The target was the sulfur carrier protein ThiS from Pseudomonadota.

Target sequence: MRIQVNGRPREVTATTLQALLRELGYDDQKVGTALNQEFVRDKDRDSTPLQEGDAVEIVTPRQGG

Starting nanobody (the binder, numbered sequentially): QVQLVESGGGLVQAGGSLRLSCAASGSISSYPTIGWYRQAPGKQRELVAAIINGDGPLYADSVKGRFTLSRDNAKNTVYLQMNSLKPEDTAVYYCNVAGPKTYWGQGTQVTVSS

Modelled complex:
């Protein structure tokens, strides 16, 4: 499916926010997430489905860069 | 109810700096989640920096090393220090707090000329 990740279009196979983090390589790292401008708690990510055209924002600690 | 007012935006040349402020009507220490978003013309609003459930600050990769989020609980104010600005940082910047309800400011325009 095609979504936006940090403002850029991306083709992904993930169907949940947690699966997306795993697909993008964030699964072992402290991250913050928002879906369509609403922050999503880490415990809610597995139950948060993605839809075509969704906007996902992923933020990480300064030193993680 | 919380009211948020952003300020500090303006026109600046590439390589310059700006400090955005977000003044809150009410105690921001009650809101463990605070963020800055931006929206450029023709683009979706994107998260730039946040403190989430007291954790952070956390940053988008596009601004790491250049932007610094901080807050001053005594002044009920959240700041975004923006250094080494680039034309692609041109956007309306919004602050936001999240808890049981989410509140947004009206936005402040930042324009970075080449």
């Amino acid at each position: 499916m095609r979504i936006q990740v940090n403002g850029r279009p991306r083709e992904v196979t993930a169907t949940t926010l947690q699966a997306l983090l795993r697909e993008l390589g964030y699964d072992d790292q402290k991250v913050g997430t928002a879906l369509n401008q609403e922050f999503v708690r880490d415990k809610d990510r597995d139950s948060t489905p993605l839809q075509e055209g969704d906007a996902v924002e992923i933020v990480t600690p300064r030193q993680g860069g | 109810q919380v009211q948020l007012v952003e300020s500090g935006g303006g026109l600046v040349q590439a390589g310059g700096s700006l400090r955005l402020s977000c003044a809150a009507s009410g105690s921001i220490s009650s809101y463990p989640t605070i963020g800055w978003y931006r929206q450029a013309p023709g683009k979706q609003r994107e998260l730039v920096a946040a403190i989430i459930n007291g954790d952070g600050p956390l940053y988008a990769d596009s601004v790491k090393g250049r932007f610094t989020l901080s807050r001053d609980n005594a002044k009920n104010t959240v700041y975004l220090q923006m250094n080494s600005l680039k034309p692609e940082d041109t956007a309306v910047y919004y602050c936001n707090v999240a808890g049981p309800k989410t509140y947004w400011g009206q936005g402040t325009q930042v324009t970075v000329s080449s």

All structures and effects described here were predicted by computation and assessed at the binding interface, not measured.

The first mutant, I52N+D55W+Y59D, altered CDR2. Binder Ile52 had touched target Gly32 and Phe39, and Asp55 had formed a salt bridge with target Lys30. Tyr59 had lain against target Arg62 and shared a backbone hydrogen bond with target Thr60. With these substitutions in place, the binder was predicted to underperform the starting design, which remained the incumbent. No reliable pose emerged, and the loss could not be assigned to one position.

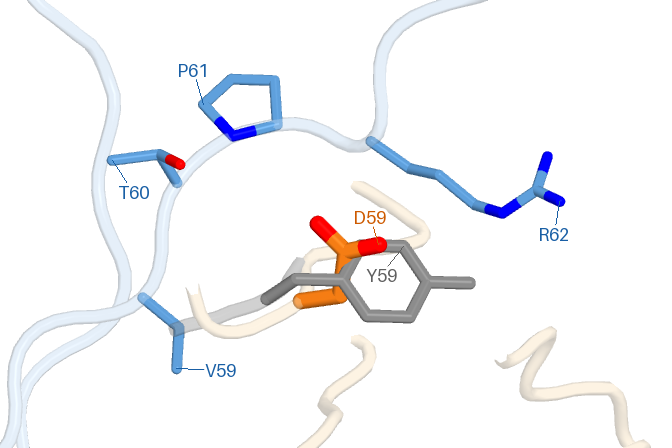
Y59D near target Thr60, Pro61 and Arg62, with the old side chain gray, the new one orange and target residues blue. Only one of the repeated predictions is pictured each time, with dashes for its possible hydrogen bonds; some don't hold up in repeat predictions, and the text doesn't count them.

Y59I changed only the tyrosine beside target Thr60 and Arg62. With it, the binder likely ranked below the incumbent, and the complex could not be modelled with confidence. Isoleucine can make the same backbone hydrogen bond in principle, so the aromatic side chain probably mattered in its own right.

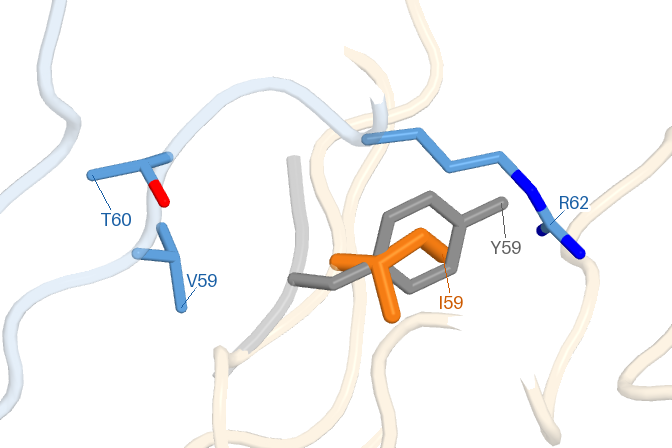
Y59I superimposed on the incumbent's pose, with target Val59, Thr60 and Arg62.

I52V+A98Q+T102S shortened Ile52, which met target Gly32 and Phe39, and changed two CDR3 residues. Ala98 had touched target Phe39, while Thr102 had only grazed target Glu38. This mutant was predicted to bind about equally well and was not retained. Gln98 reached target Glu38 and hydrogen-bonded to the Phe39 backbone. Val52, however, kept only Phe39, and framework Leu47 lost its backbone hydrogen bond to target Glu57, so gains and losses may have cancelled.

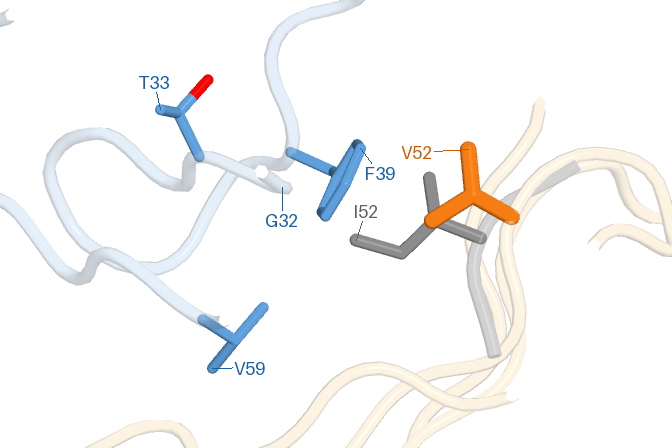
I52V with target Gly32, Phe39 and Val59.

G56E added a side chain at a CDR2 position that had no persistent target contact. Predicted binding improved, and the mutant became the incumbent. Glu56 rested against target Pro61 and binder Leu58 gained target Val31, although Ile52 lost its contacts and Leu47 its hydrogen bond. Glu56 formed no salt bridge, so the benefit may have come from covering the proline or stiffening the loop.

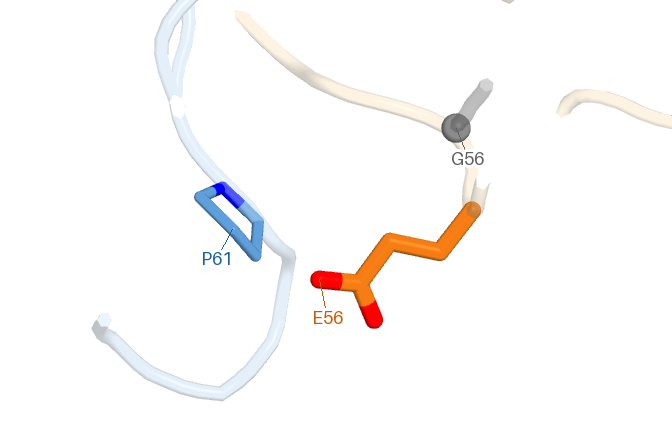
G56E beside target Pro61.

T33V+N53D replaced CDR1 Thr33, which touched target Phe39, and CDR2 Asn53, which had no steady partner. Predicted binding went up, and both substitutions were carried forward. Asp53 formed a salt bridge with target Arg41, Val33 contacted both Phe39 and Arg41, and binder Pro32 also met the arginine. Target Phe39 regained binder Ile52 but lost Tyr37, Ala50 and Ala98. Engaging Arg41 with both charge and nonpolar surface plausibly explained the gain, though neither substitution was tested alone.

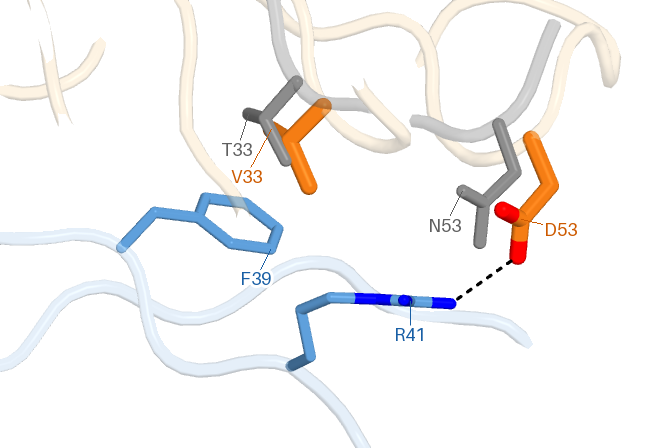
T33V+N53D with target Phe39 and Arg41.

P32E+V33E+A98I involved the same patch, where Pro32 met target Arg41, Val33 met Phe39 and Arg41, and Ala98 brushed Phe39. Introducing it was predicted to leave binding about level, and the incumbent stood. Glu32 formed a salt bridge with target Arg41 while Asp53 lost its own. Glu33 and Ile98 touched target Phe39, but Leu47 no longer did. The extra acids appeared to exchange one ion pair for another.

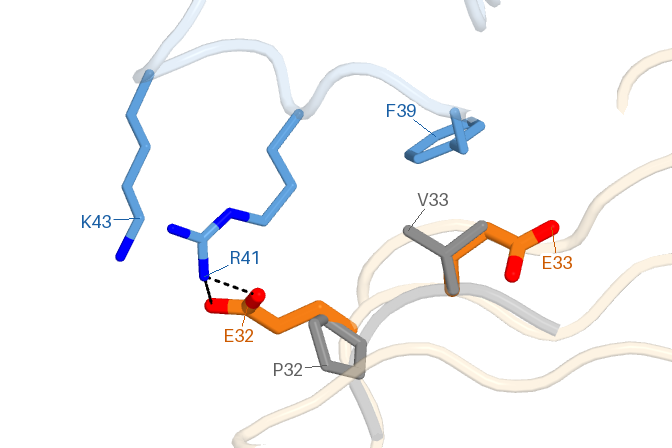
P32E+V33E with target Phe39, Arg41 and Lys43.

I52N+L58D+A98G removed nonpolar surface at three sites. Ile52 had contacted target Lys30 and Phe39, Leu58 had lain across target Val31, Val59, Thr60 and Pro61, and Ala98 had skimmed Phe39. With these in place, the binder was predicted to fall far short of the incumbent, and no dependable pose was found. A carboxylate in the largely hydrophobic site of Leu58 was a plausible cause, though not an isolated one.

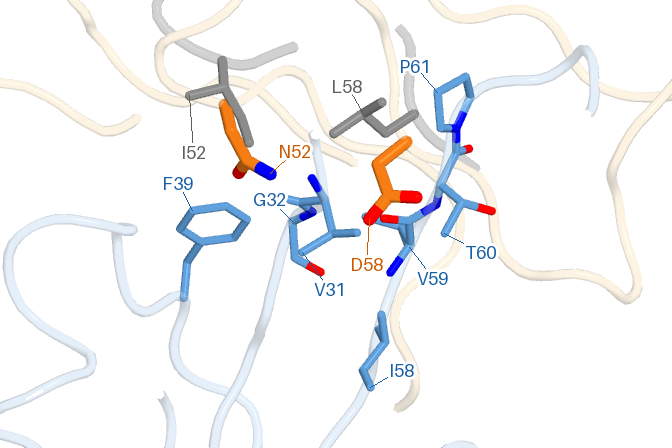
L58D+I52N superimposed on the incumbent's pose, with target Val31, Phe39, Val59 and Pro61.

I52H put an imidazole in place of the isoleucine that touched target Lys30 and Phe39. The binder likely ranked alongside the incumbent, which was kept. His52 retained target Phe39 and exchanged Lys30 for Arg41 and Asp42, while binder Ala50 regained Phe39. The position evidently had room for a polar ring but drew no clear benefit from it.

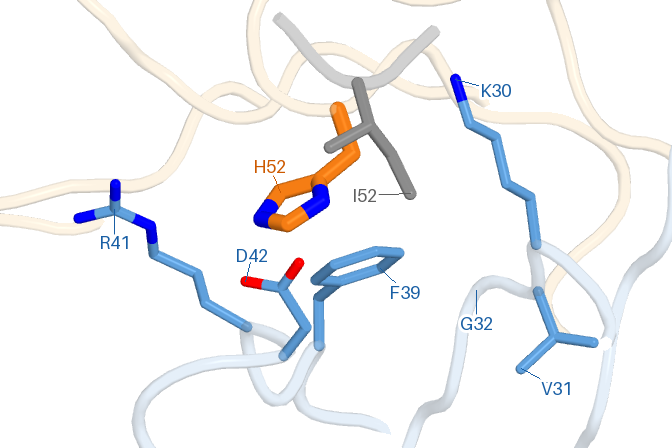
I52H with target Lys30, Phe39, Arg41 and Asp42.

E56G+A98L restored Gly56 and enlarged residue 98. In the incumbent, Glu56 and Ala98 made only glancing contact with target Pro61 and Phe39, respectively. The mutant was expected to bind far worse, and its placement was uncertain. Such light contacts did not explain so large a drop, although its direction agreed with the earlier gain from G56E.

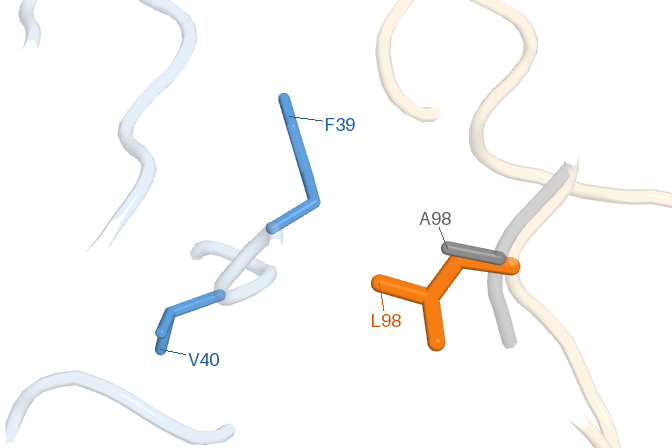
A98L superimposed on the incumbent's pose, with target Phe39 and Val40.

P32I+L58G+Y59K replaced the proline next to target Arg41 and the Leu58–Tyr59 pair, which covered target Val31 and the stretch from Val59 to Arg62. Predicted binding weakened sharply, with no trustworthy pose. Glycine removed a well-packed side chain and lysine brought positive charge near target Arg62, either of which could have been costly.

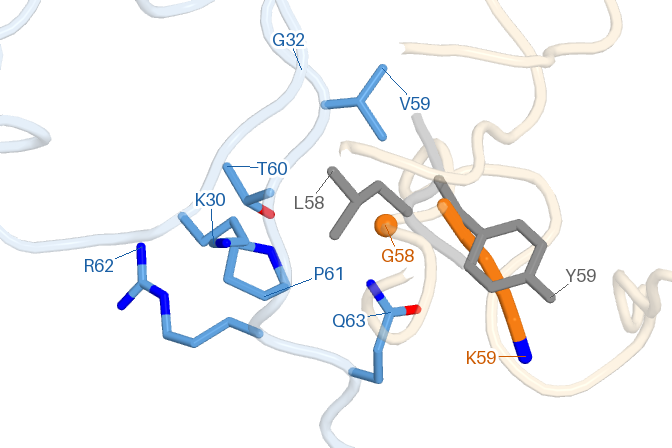
L58G+Y59K with target Val59, Thr60, Pro61 and Arg62.

L58Q altered only the leucine lying against target Val31, Val59, Thr60 and Pro61. Predicted binding went down steeply, and no convincing complex was obtained. Glutamine is close to leucine in size but polar, which suggested that this site needed a hydrophobic side chain.

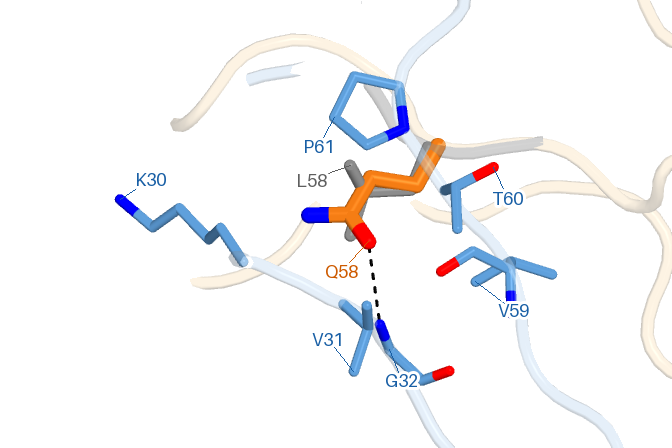
L58Q with target Val31, Val59, Thr60 and Pro61.

I34L+I52S+K101T changed Ile52, the neighbor of target Lys30 and Phe39, along with CDR1 Ile34 and CDR3 Lys101, neither of which had a lasting target contact. Introducing it was predicted to raise binding, and it became the incumbent. Ser52 still touched target Phe39, binder Ala50 returned to that ring, and framework Lys64 gained contact with target Pro61. The small serine may have allowed a closer fit, but Leu34 and Thr101, though still off the interface, could have contributed indirectly.

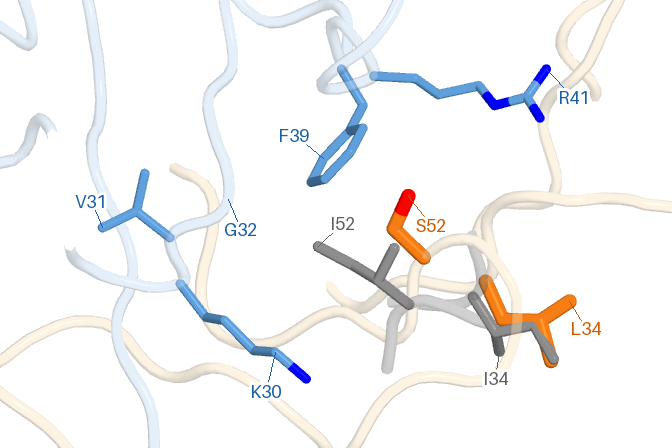
I52S+I34L with target Lys30, Phe39 and Arg41.

S52V+E56G+A98Q replaced Ser52, which touched target Phe39, Glu56, which touched target Pro61, and Ala98, by then without a steady contact. With these in place, the binder was predicted to underperform the incumbent. Val52 kept target Phe39 and Gln98 hydrogen-bonded to its backbone, but Gly56 left Pro61 and only grazed Lys30. Binder Ala50 lost Phe39, and Leu47 lost its since-recovered hydrogen bond to target Glu57. The CDR2 changes probably outweighed the new bond.

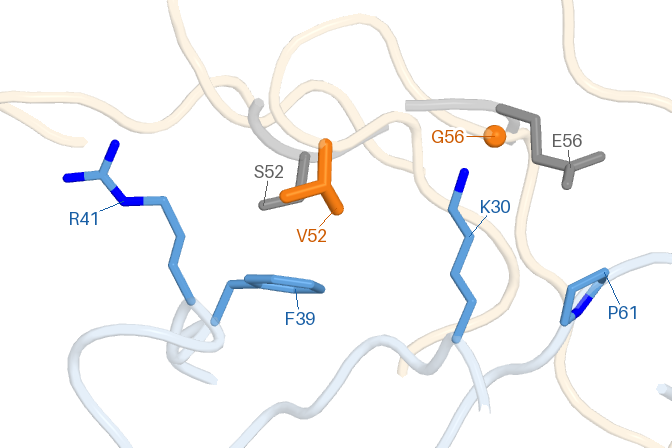
S52V+E56G with target Lys30, Phe39, Arg41 and Pro61.

D53W+L58Y+Y59M replaced the salt-bridge partner of target Arg41 and the two residues lining target Val59 to Arg62. The binder likely ranked far below the incumbent and could not be placed reliably. The missing charge, the bulk of Tyr58 and the loss of the ring at position 59 were all possible causes.

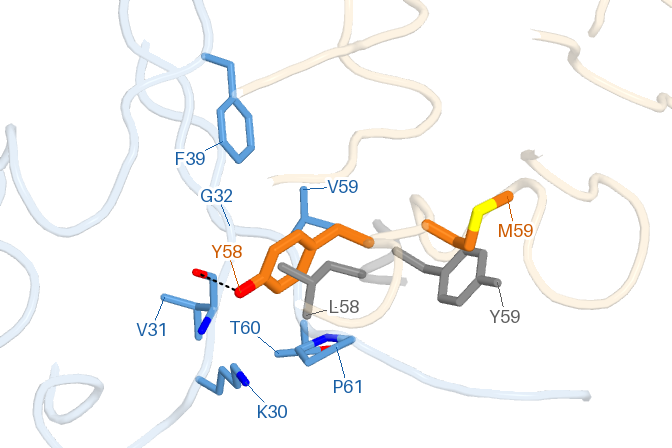
L58Y+Y59M with target Val59, Thr60 and Pro61.

S30L+A98Q+T102S changed one CDR1 and two CDR3 residues, none in regular contact with the target. The mutant was predicted to bind better and became the incumbent. Gln98 hydrogen-bonded to the backbone of target Phe39, Ser102 brushed target Glu38, and Leu30 made no steady contact. The glutamine's bond, this time gained without losses elsewhere, was the likeliest explanation, though it was not isolated.

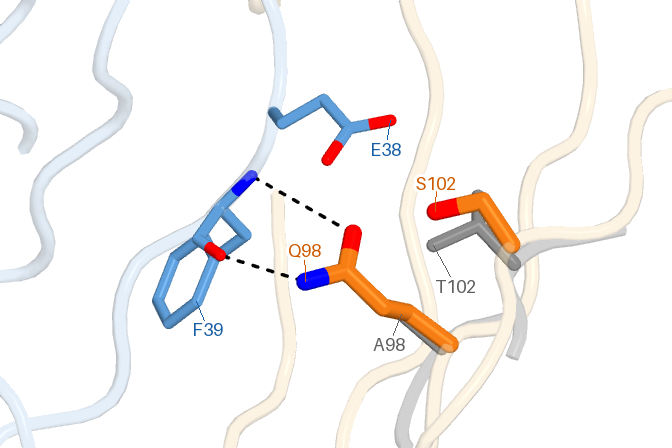
A98Q+T102S with target Glu38 and Phe39.

S52I+E56G returned the residues touching target Phe39 and Pro61 to their starting identities. Predicted binding weakened greatly. Ile52 still met target Phe39, but Gly56 merely skimmed Lys30. Binder Ala50 lost target Phe39, Lys64 lost Pro61, and Leu47 lost its hydrogen bond to Glu57. These scattered losses suggested that Ser52 and Glu56 together helped seat the whole binder.

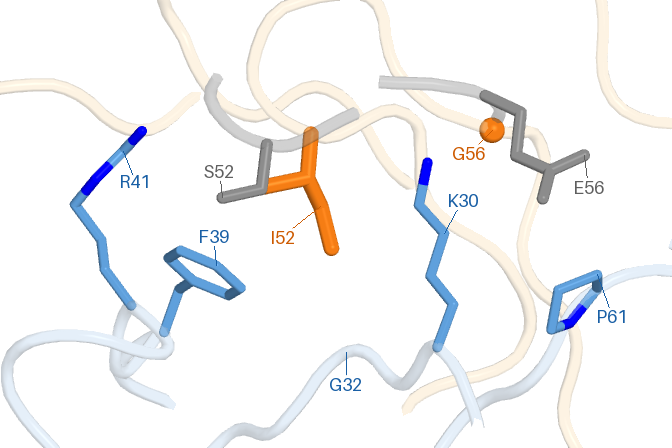
S52I+E56G with target Lys30, Phe39, Arg41 and Pro61.

Y59G removed the side chain that lay against target Arg62, at the residue whose backbone bonded to target Thr60. Predicted binding went down sharply. The backbone bond survived, but the Arg62 contact vanished, and binder Lys64 lost its hydrogen bond to target Thr60 and its packing against Thr60 and Pro61. The ring therefore seemed both to contact the target and to support the neighboring framework.

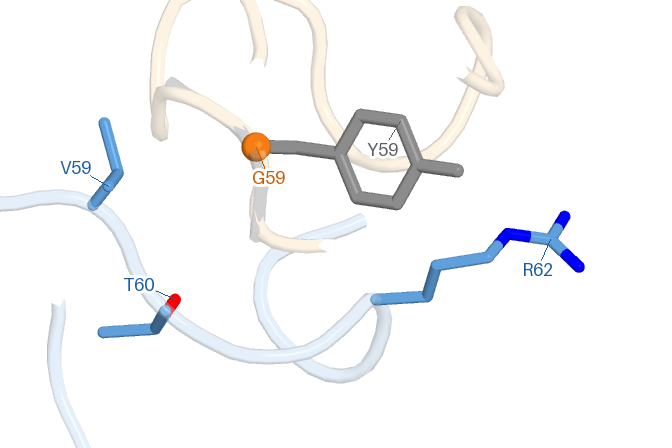
Y59G with target Val59, Thr60 and Arg62.

The best design overall carried S30L+T33V+I34L+I52S+N53D+G56E+A98Q+K101T+T102S. It was predicted to bind far better than the starting nanobody, with a confidently modelled interface.

Final sequence: QVQLVESGGGLVQAGGSLRLSCAASGSISLYPVLGWYRQAPGKQRELVAAISDGDEPLYADSVKGRFTLSRDNAKNTVYLQMNSLKPEDTAVYYCNVQGPTSYWGQGTQVTVSS

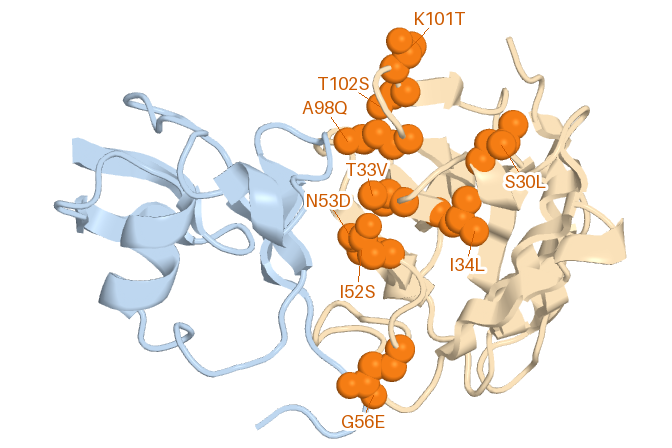
The final complex, with the target pale blue, the binder pale orange and side chains that differ from the start as orange spheres.

The predictions favored a binder that held two patches of ThiS. Along target Val59 to Arg62, they favored hydrophobic Leu58, aromatic Tyr59 with its backbone bonded to Thr60, and Glu56 against Pro61, supported by hydrogen bonds from framework Lys64 and Thr68. Around target Phe39, they favored nonpolar Val33, Leu47 and Ala50, a small serine at the fairly tolerant position 52, and Gln98 reaching the target backbone. Binder Asp53 and Asp55 supplied acidic partners for target Arg41 and Lys30, while further acids near Arg41 brought no evident gain. The changes to avoid were a polar residue at position 58, loss of the ring at 59 and a return to glycine at 56; every mutant that altered Leu58 or Tyr59, or restored Gly56, was predicted to bind worse.